The binder covers a patch of the N-terminal domain of a PadR transcription regulator from Microbacteriaceae, running from the face of a helix across a pair of strands to the loop between them.

Target sequence: MYPEDRVQTNLRKGVLEWCALAVMRGGDVYGRDLARTLTGLGLLASEGSLYPLLSRLRESGWVQTRWVESASGPPRRYYRLTDAGRDAVTGFERTWAEVSASVDAALAPPGAAIPDVAEPPAPEPDTVVPQAQEGHPDA

Starting design, an 84-residue minibinder: MSPQQRAIALLRRLADQSPDLREGFFIAQDIADLMAAGRIRRAALNIETLRVNAAYYAPRMPELGRHYREAADELERAYRRAQQ

The binder's second helix lies along the target's Y51, while its third runs from the target's E59 past W67 to the loop around P74. All structures and binding changes here are a model's predictions, not experimental observations. Each trial makes substitutions in the best binder so far, the incumbent, and is compared with it.

Trial 1 is Y56L, in the third helix. The tyrosine rests against the target's G73 and P74 and hydrogen bonds to the G73 backbone. The substitution is expected to hurt, and the model cannot place the variant reliably. Leucine has neither a flat ring nor a hydrogen bond donor, and this loop probably favors both.

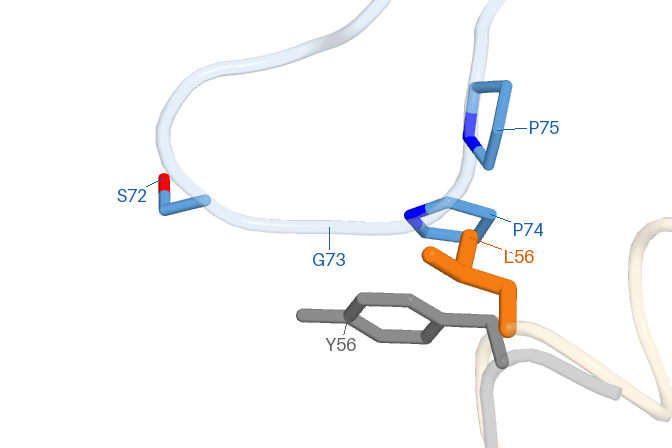
Y56L beside target residues S72 to P75, with the old side chain gray, the new one orange and the target's residues blue. Dashes in these pictures mark polar contacts in a single prediction; only those that persist from model to model count as bonds in the text.

Trial 2 combines I27V, D30Y, L34I and E48T. On the target, I27 touches Y51, D30 meets P52 and hydrogen bonds to S55, L34 grazes S55, and E48 engages W67 and R77. Predicted affinity decreases sharply, with no dependable docking. The blame cannot be assigned to any one substitution.

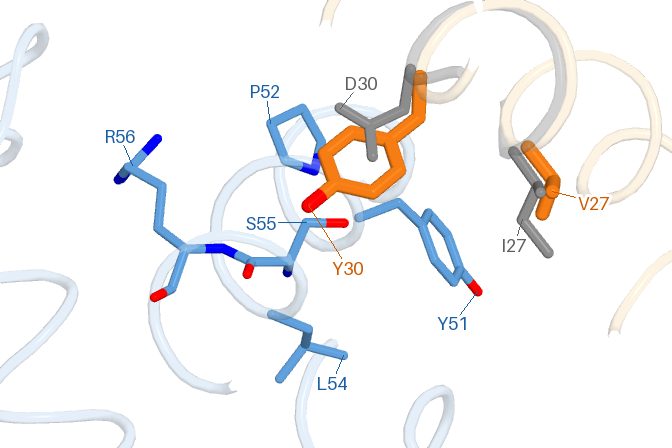
D30Y and I27V with target Y51, P52 and S55.

Trial 3 is I27Q alone, replacing the second-helix isoleucine that leans on the target's Y51. The variant is far less likely to bind, by the model, and its position is uncertain. A polar amide is presumably a poor substitute for hydrocarbon against that ring.

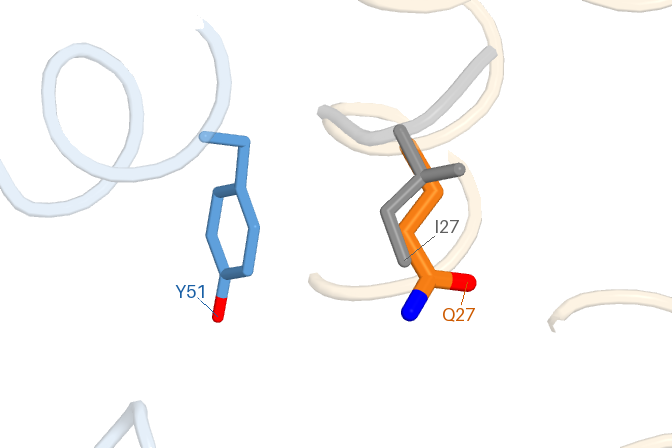
I27Q with target Y51.

Trial 4, Y56W, returns to the tyrosine lying on the target's G73 and P74. The modelled interaction gets stronger, and this design becomes the incumbent. Tryptophan keeps the hydrogen bond to the G73 backbone and spreads onto the target's S72 and P75, although the binder's R42 loses a backbone bond elsewhere. The broader ring likely helps because prolines stack well against aromatic faces.

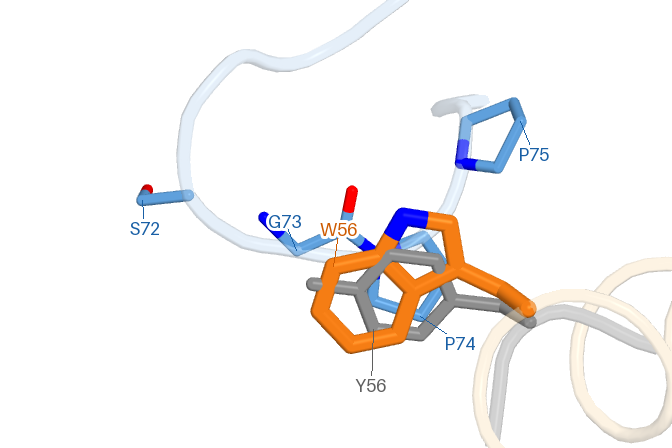
Y56W with target S72, G73, P74 and P75.

Trial 5 makes F25L at a second-helix position with no lasting target contact. It comes out behind in the prediction. Leucine does not engage the target either, so the contacts offer no explanation.

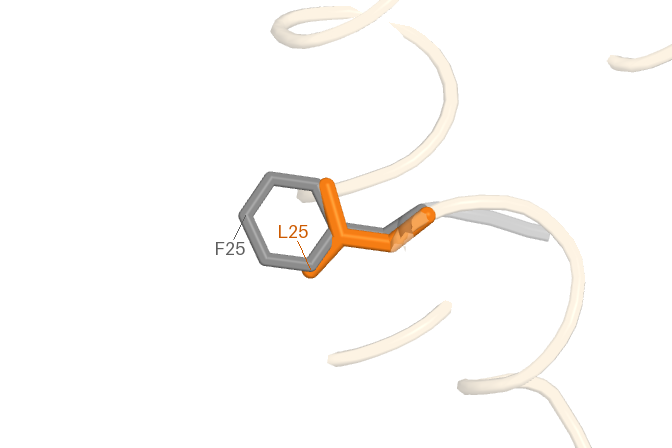
F25L, with no target residue near enough to show.

Trial 6 brings together E23I, D30V, R42K and W56Y. E23 touches the target's Y51, D30 its Y51, P52 and S55, R42 its E59, and W56 its loop. The set is expected to hurt badly, and no reliable complex emerges. Giving up the tryptophan probably contributes, but the other effects cannot be separated.

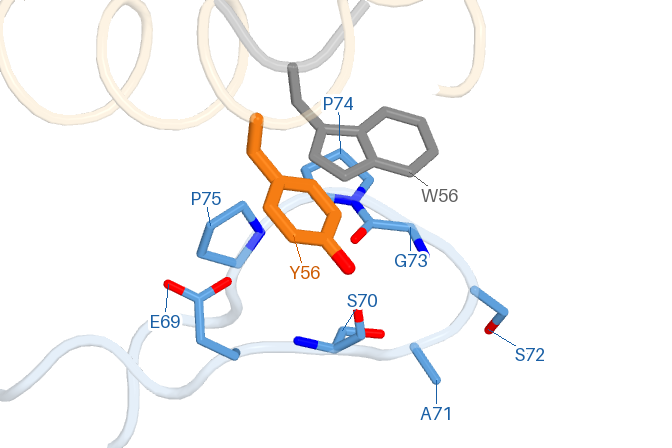
W56Y with the target loop around G73 and P74.

Trial 7 is P59D, at a third-helix proline with no regular partner on the target. Predicted affinity is about the same, so the incumbent stays. The aspartate finds no partner either, and a salt bridge from the binder's R22 to the target's E47 disappears without apparent cost.

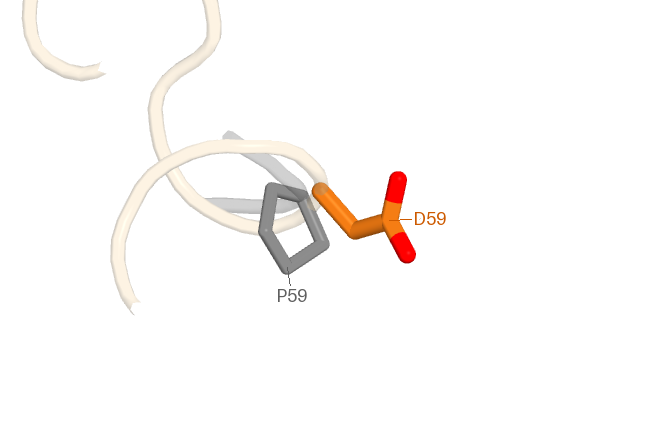
P59D, with no target residue in range.

Trial 8 tests D20E, R42N, E48Q and V52Y. D20 and E48 form salt bridges with the target's R32 and R77, R42 touches its E59, and V52 sits against its W67 and P75. The modelled interaction gets much weaker, without a trustworthy placement. Lost charges or crowding by the tyrosine could be responsible.

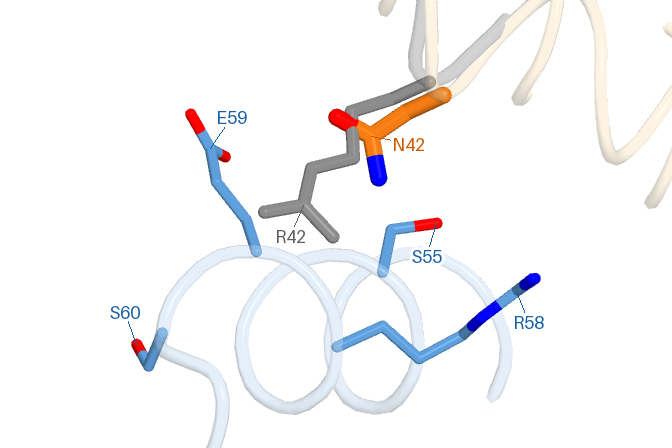
R42N with target S55, R58 and E59.

Trial 9 carries E23Q, F26M, I27M and V52A. The first three positions surround the target's Y51, with F26 also covering its E47 and G48, while V52 meets its W67 and P75. This variant falls far behind in the prediction and has no settled binding mode. Reshaping so much of the contact surface at once may be the trouble.

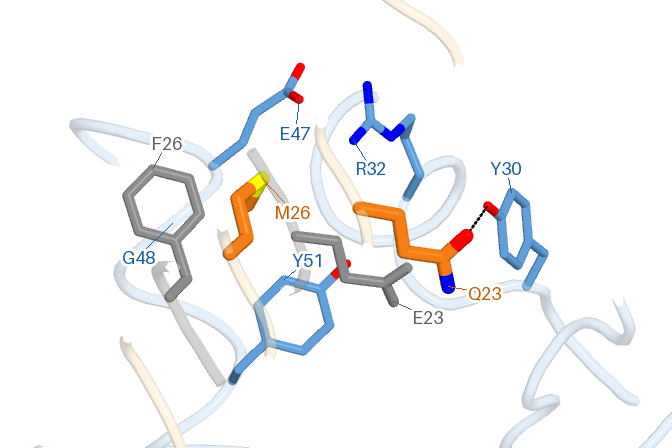
F26M and E23Q with target Y30, R32, E47, G48 and Y51.

Trial 10 is Q4M, in the first helix, where the glutamine makes no persistent target contact. Predicted affinity increases greatly, and the variant takes over as incumbent. Methionine also stays off the target, but other contacts rearrange. The binder's L21, E23 and L45 pick up the target's P74, Y30 and R58, respectively, while N46 loses its hydrogen bond to the target's S55 and E48 its bonds to W67 and R77. The effect seems indirect, perhaps through how the binder's helices settle together.

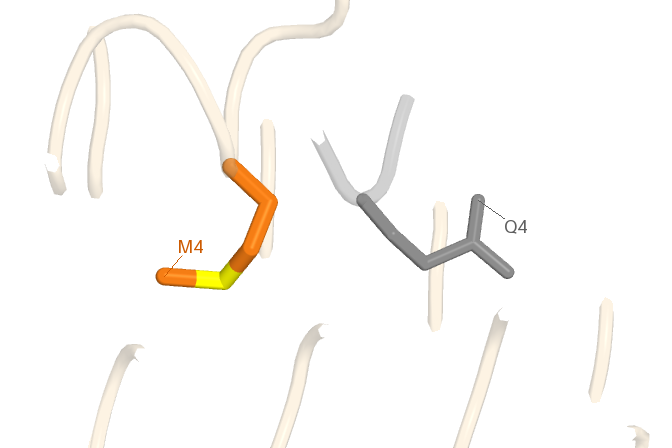
Q4M, with no target residue close by.

Trial 11, L34D, changes a second-helix leucine that only brushes the target's S55. By the model, binding becomes much less likely. Aspartate brushes the same residue. Elsewhere, the binder's E23 and E48 gain hydrogen bonds and its L21 leaves the target's P74, which hardly explains so large a drop.

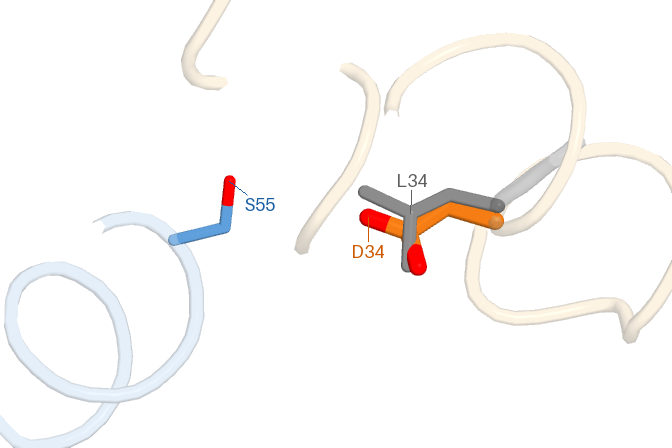
L34D with target S55.

Trial 12 is N53M, where the third-helix asparagine lightly touches the target's W67 and P74. The prediction is essentially level, and the incumbent stands. Methionine makes fuller contact with both and reaches the target's P75, so added contact need not improve a design.

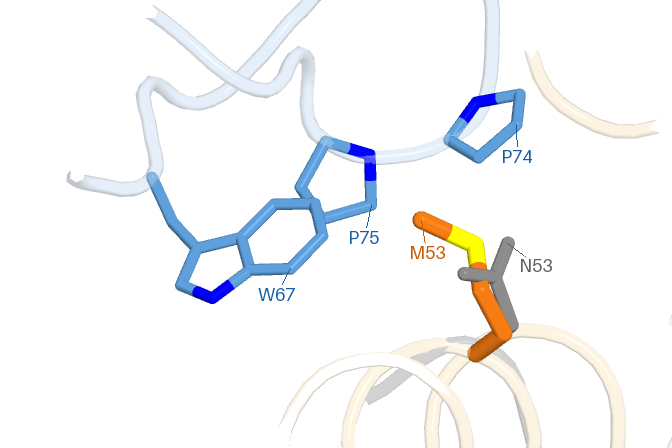
N53M with target W67, P74 and P75.

Trial 13 joins A7L, F25L, L34D and A72G. Of the old residues, only L34 has even a glancing contact, with the target's S55. The combination comes out ahead in the prediction, and all four substitutions enter the incumbent. The new side chains add no direct contact, but the binder's P19 now meets the target's R32, D20 replaces L21 against its P74, and E23 hydrogen bonds to its Y30. F25L and L34D were each expected to hurt alone, so their effects appear to depend on context. No single substitution can take the credit.

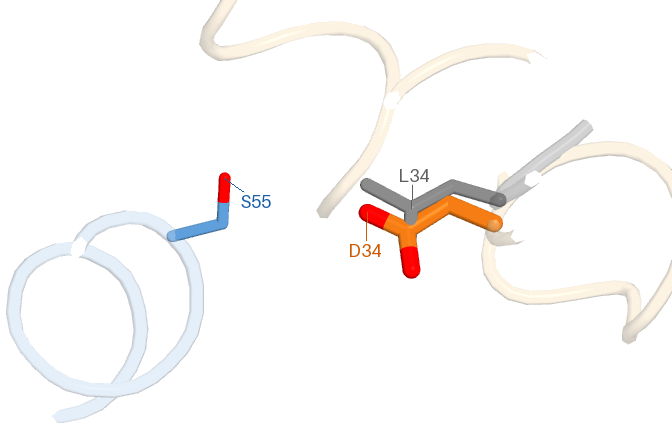
L34D, one of this trial's substitutions, with target S55.

Trial 14 applies E23K, R42E, E48Q and Y57F. E23 forms a salt bridge with the target's R32 and hydrogen bonds to its Y30 and Y51, R42 pairs with its E59, E48 bonds to its W67, and Y57 touches its P74. Predicted affinity decreases steeply, and the docking is unreliable. The charge reversals are plausible culprits, since each would turn a salt bridge into repulsion, but neither is tested alone.

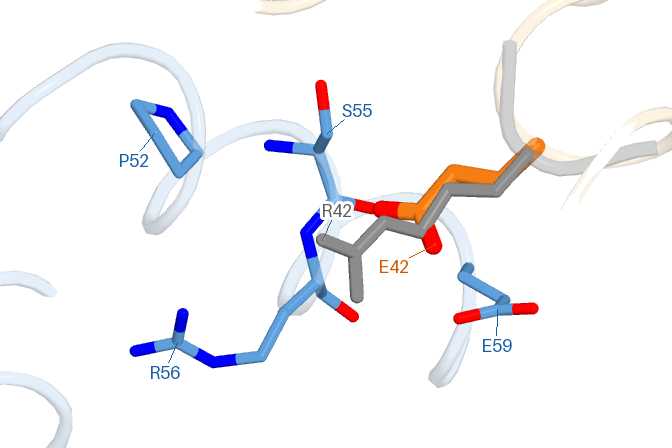
R42E with target S55, R56 and E59.

Trial 15 is N46L, replacing a third-helix asparagine that hydrogen bonds to the target's S55 and R58. It is expected to hurt considerably. Leucine touches the target's Y51 instead, and the binder shifts, its P19 and D20 leaving the target's R32 as D20 moves to S72, G73 and R76. The asparagine's polar contacts probably help hold the helices in register.

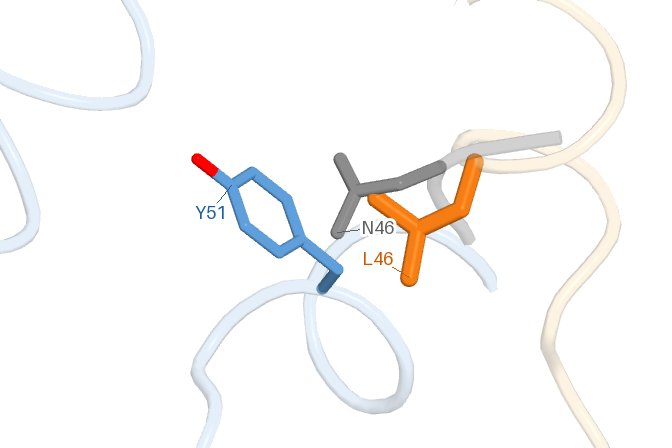
N46L with target Y51.

Trial 16 makes L45F next door, where leucine lies against the target's R58 and E59 and bonds to R58 through the backbone. The modelled interaction holds roughly steady, leaving the incumbent in place. Phenylalanine keeps those contacts and adds a backbone bond with the target's R77, suggesting that either hydrophobic side chain fits.

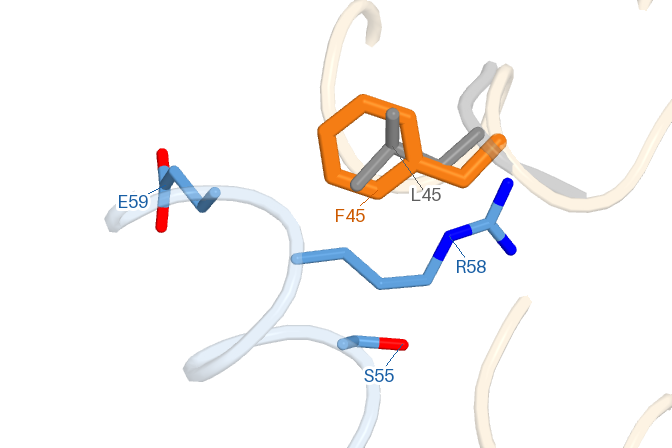
L45F with target S55, R58 and E59.

Trial 17 is D30W. The aspartate sits against the target's Y51 and P52 and hydrogen bonds to its S55. The variant comes out far behind in the prediction. Tryptophan touches the same residues but loses the hydrogen bond, and the binder's R42 gives up its salt bridge with the target's E59. This spot seems to need something small and polar.

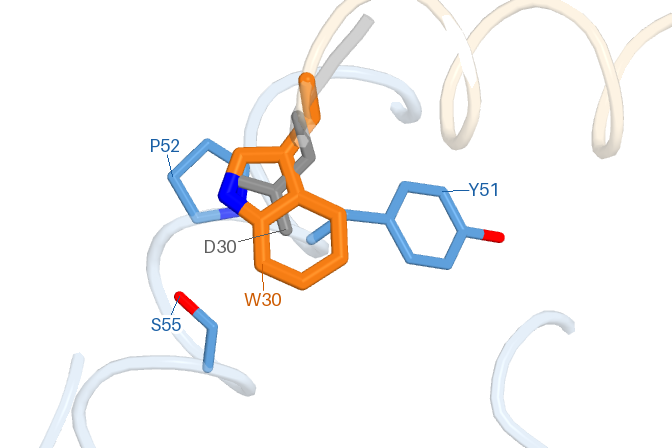
D30W with target Y51, P52 and S55.

Trial 18 isolates F26M, at the ring covering the target's E47, G48 and Y51. Binding is about as likely as before, by the model, and the substitution is not kept. Methionine covers the same residues, so nonpolar bulk may matter more here than aromaticity.

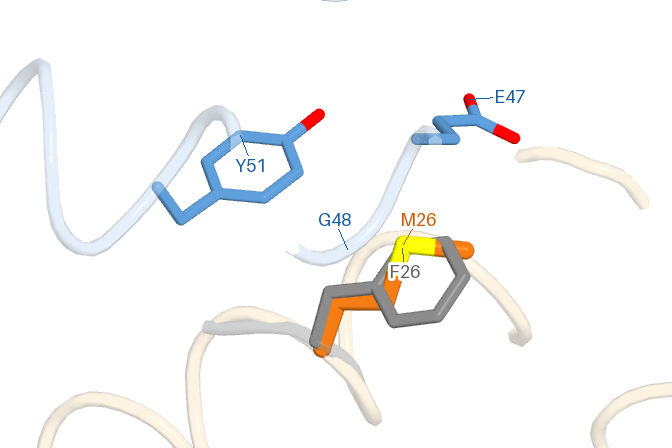
F26M with target E47, G48 and Y51.

Trial 19, D30N, revisits the aspartate beside the target's Y51, P52 and S55. Predicted affinity changes little, and the incumbent remains. Asparagine preserves the hydrogen bond to S55 and adds one to the Y51 backbone. Size and hydrogen bonding, more than charge, appear to be what this position supplies.

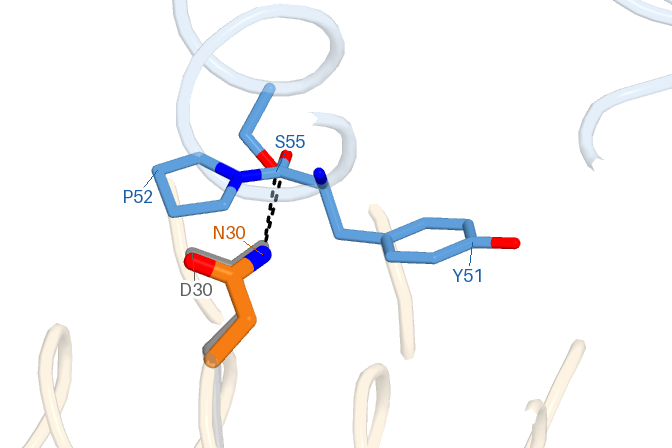
D30N with target Y51, P52 and S55.

The best design overall comes from trial 13 and carries Q4M, A7L, F25L, L34D, Y56W and A72G. It is predicted to bind far more strongly than the start, with a confidently modelled interface.

Final design: MSPMQRLIALLRRLADQSPDLREGLFIAQDIADDMAAGRIRRAALNIETLRVNAAWYAPRMPELGRHYREAGDELERAYRRAQQ

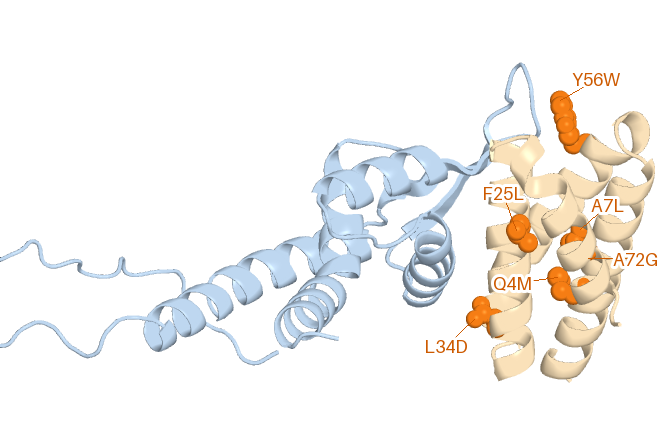
The final complex, with the target pale blue, the binder pale orange and side chains that differ from the start as orange spheres.

The predictions favor a broad aromatic hydrogen bond donor at binder position 56, ideally tryptophan, against the target's G73 to P75 loop. Around the target's Y51 they favor isoleucine at binder position 27 and phenylalanine or methionine at 26. Near the target's S55 and R58 they favor small polar side chains: aspartate or asparagine at binder position 30 and asparagine at 46, with leucine or phenylalanine alongside at 45.

The best model also pairs the binder's D20 and E23 with the target's R32, R42 with its E59, and E48 and V52 with its W67, though these positions were changed only in groups. Away from the interface, methionine at binder position 4 is strongly favored. The predictions argue against leucine at binder positions 46 or 56, glutamine at 27, tryptophan at 30, F25L or L34D made alone, and replacing several interface residues at once.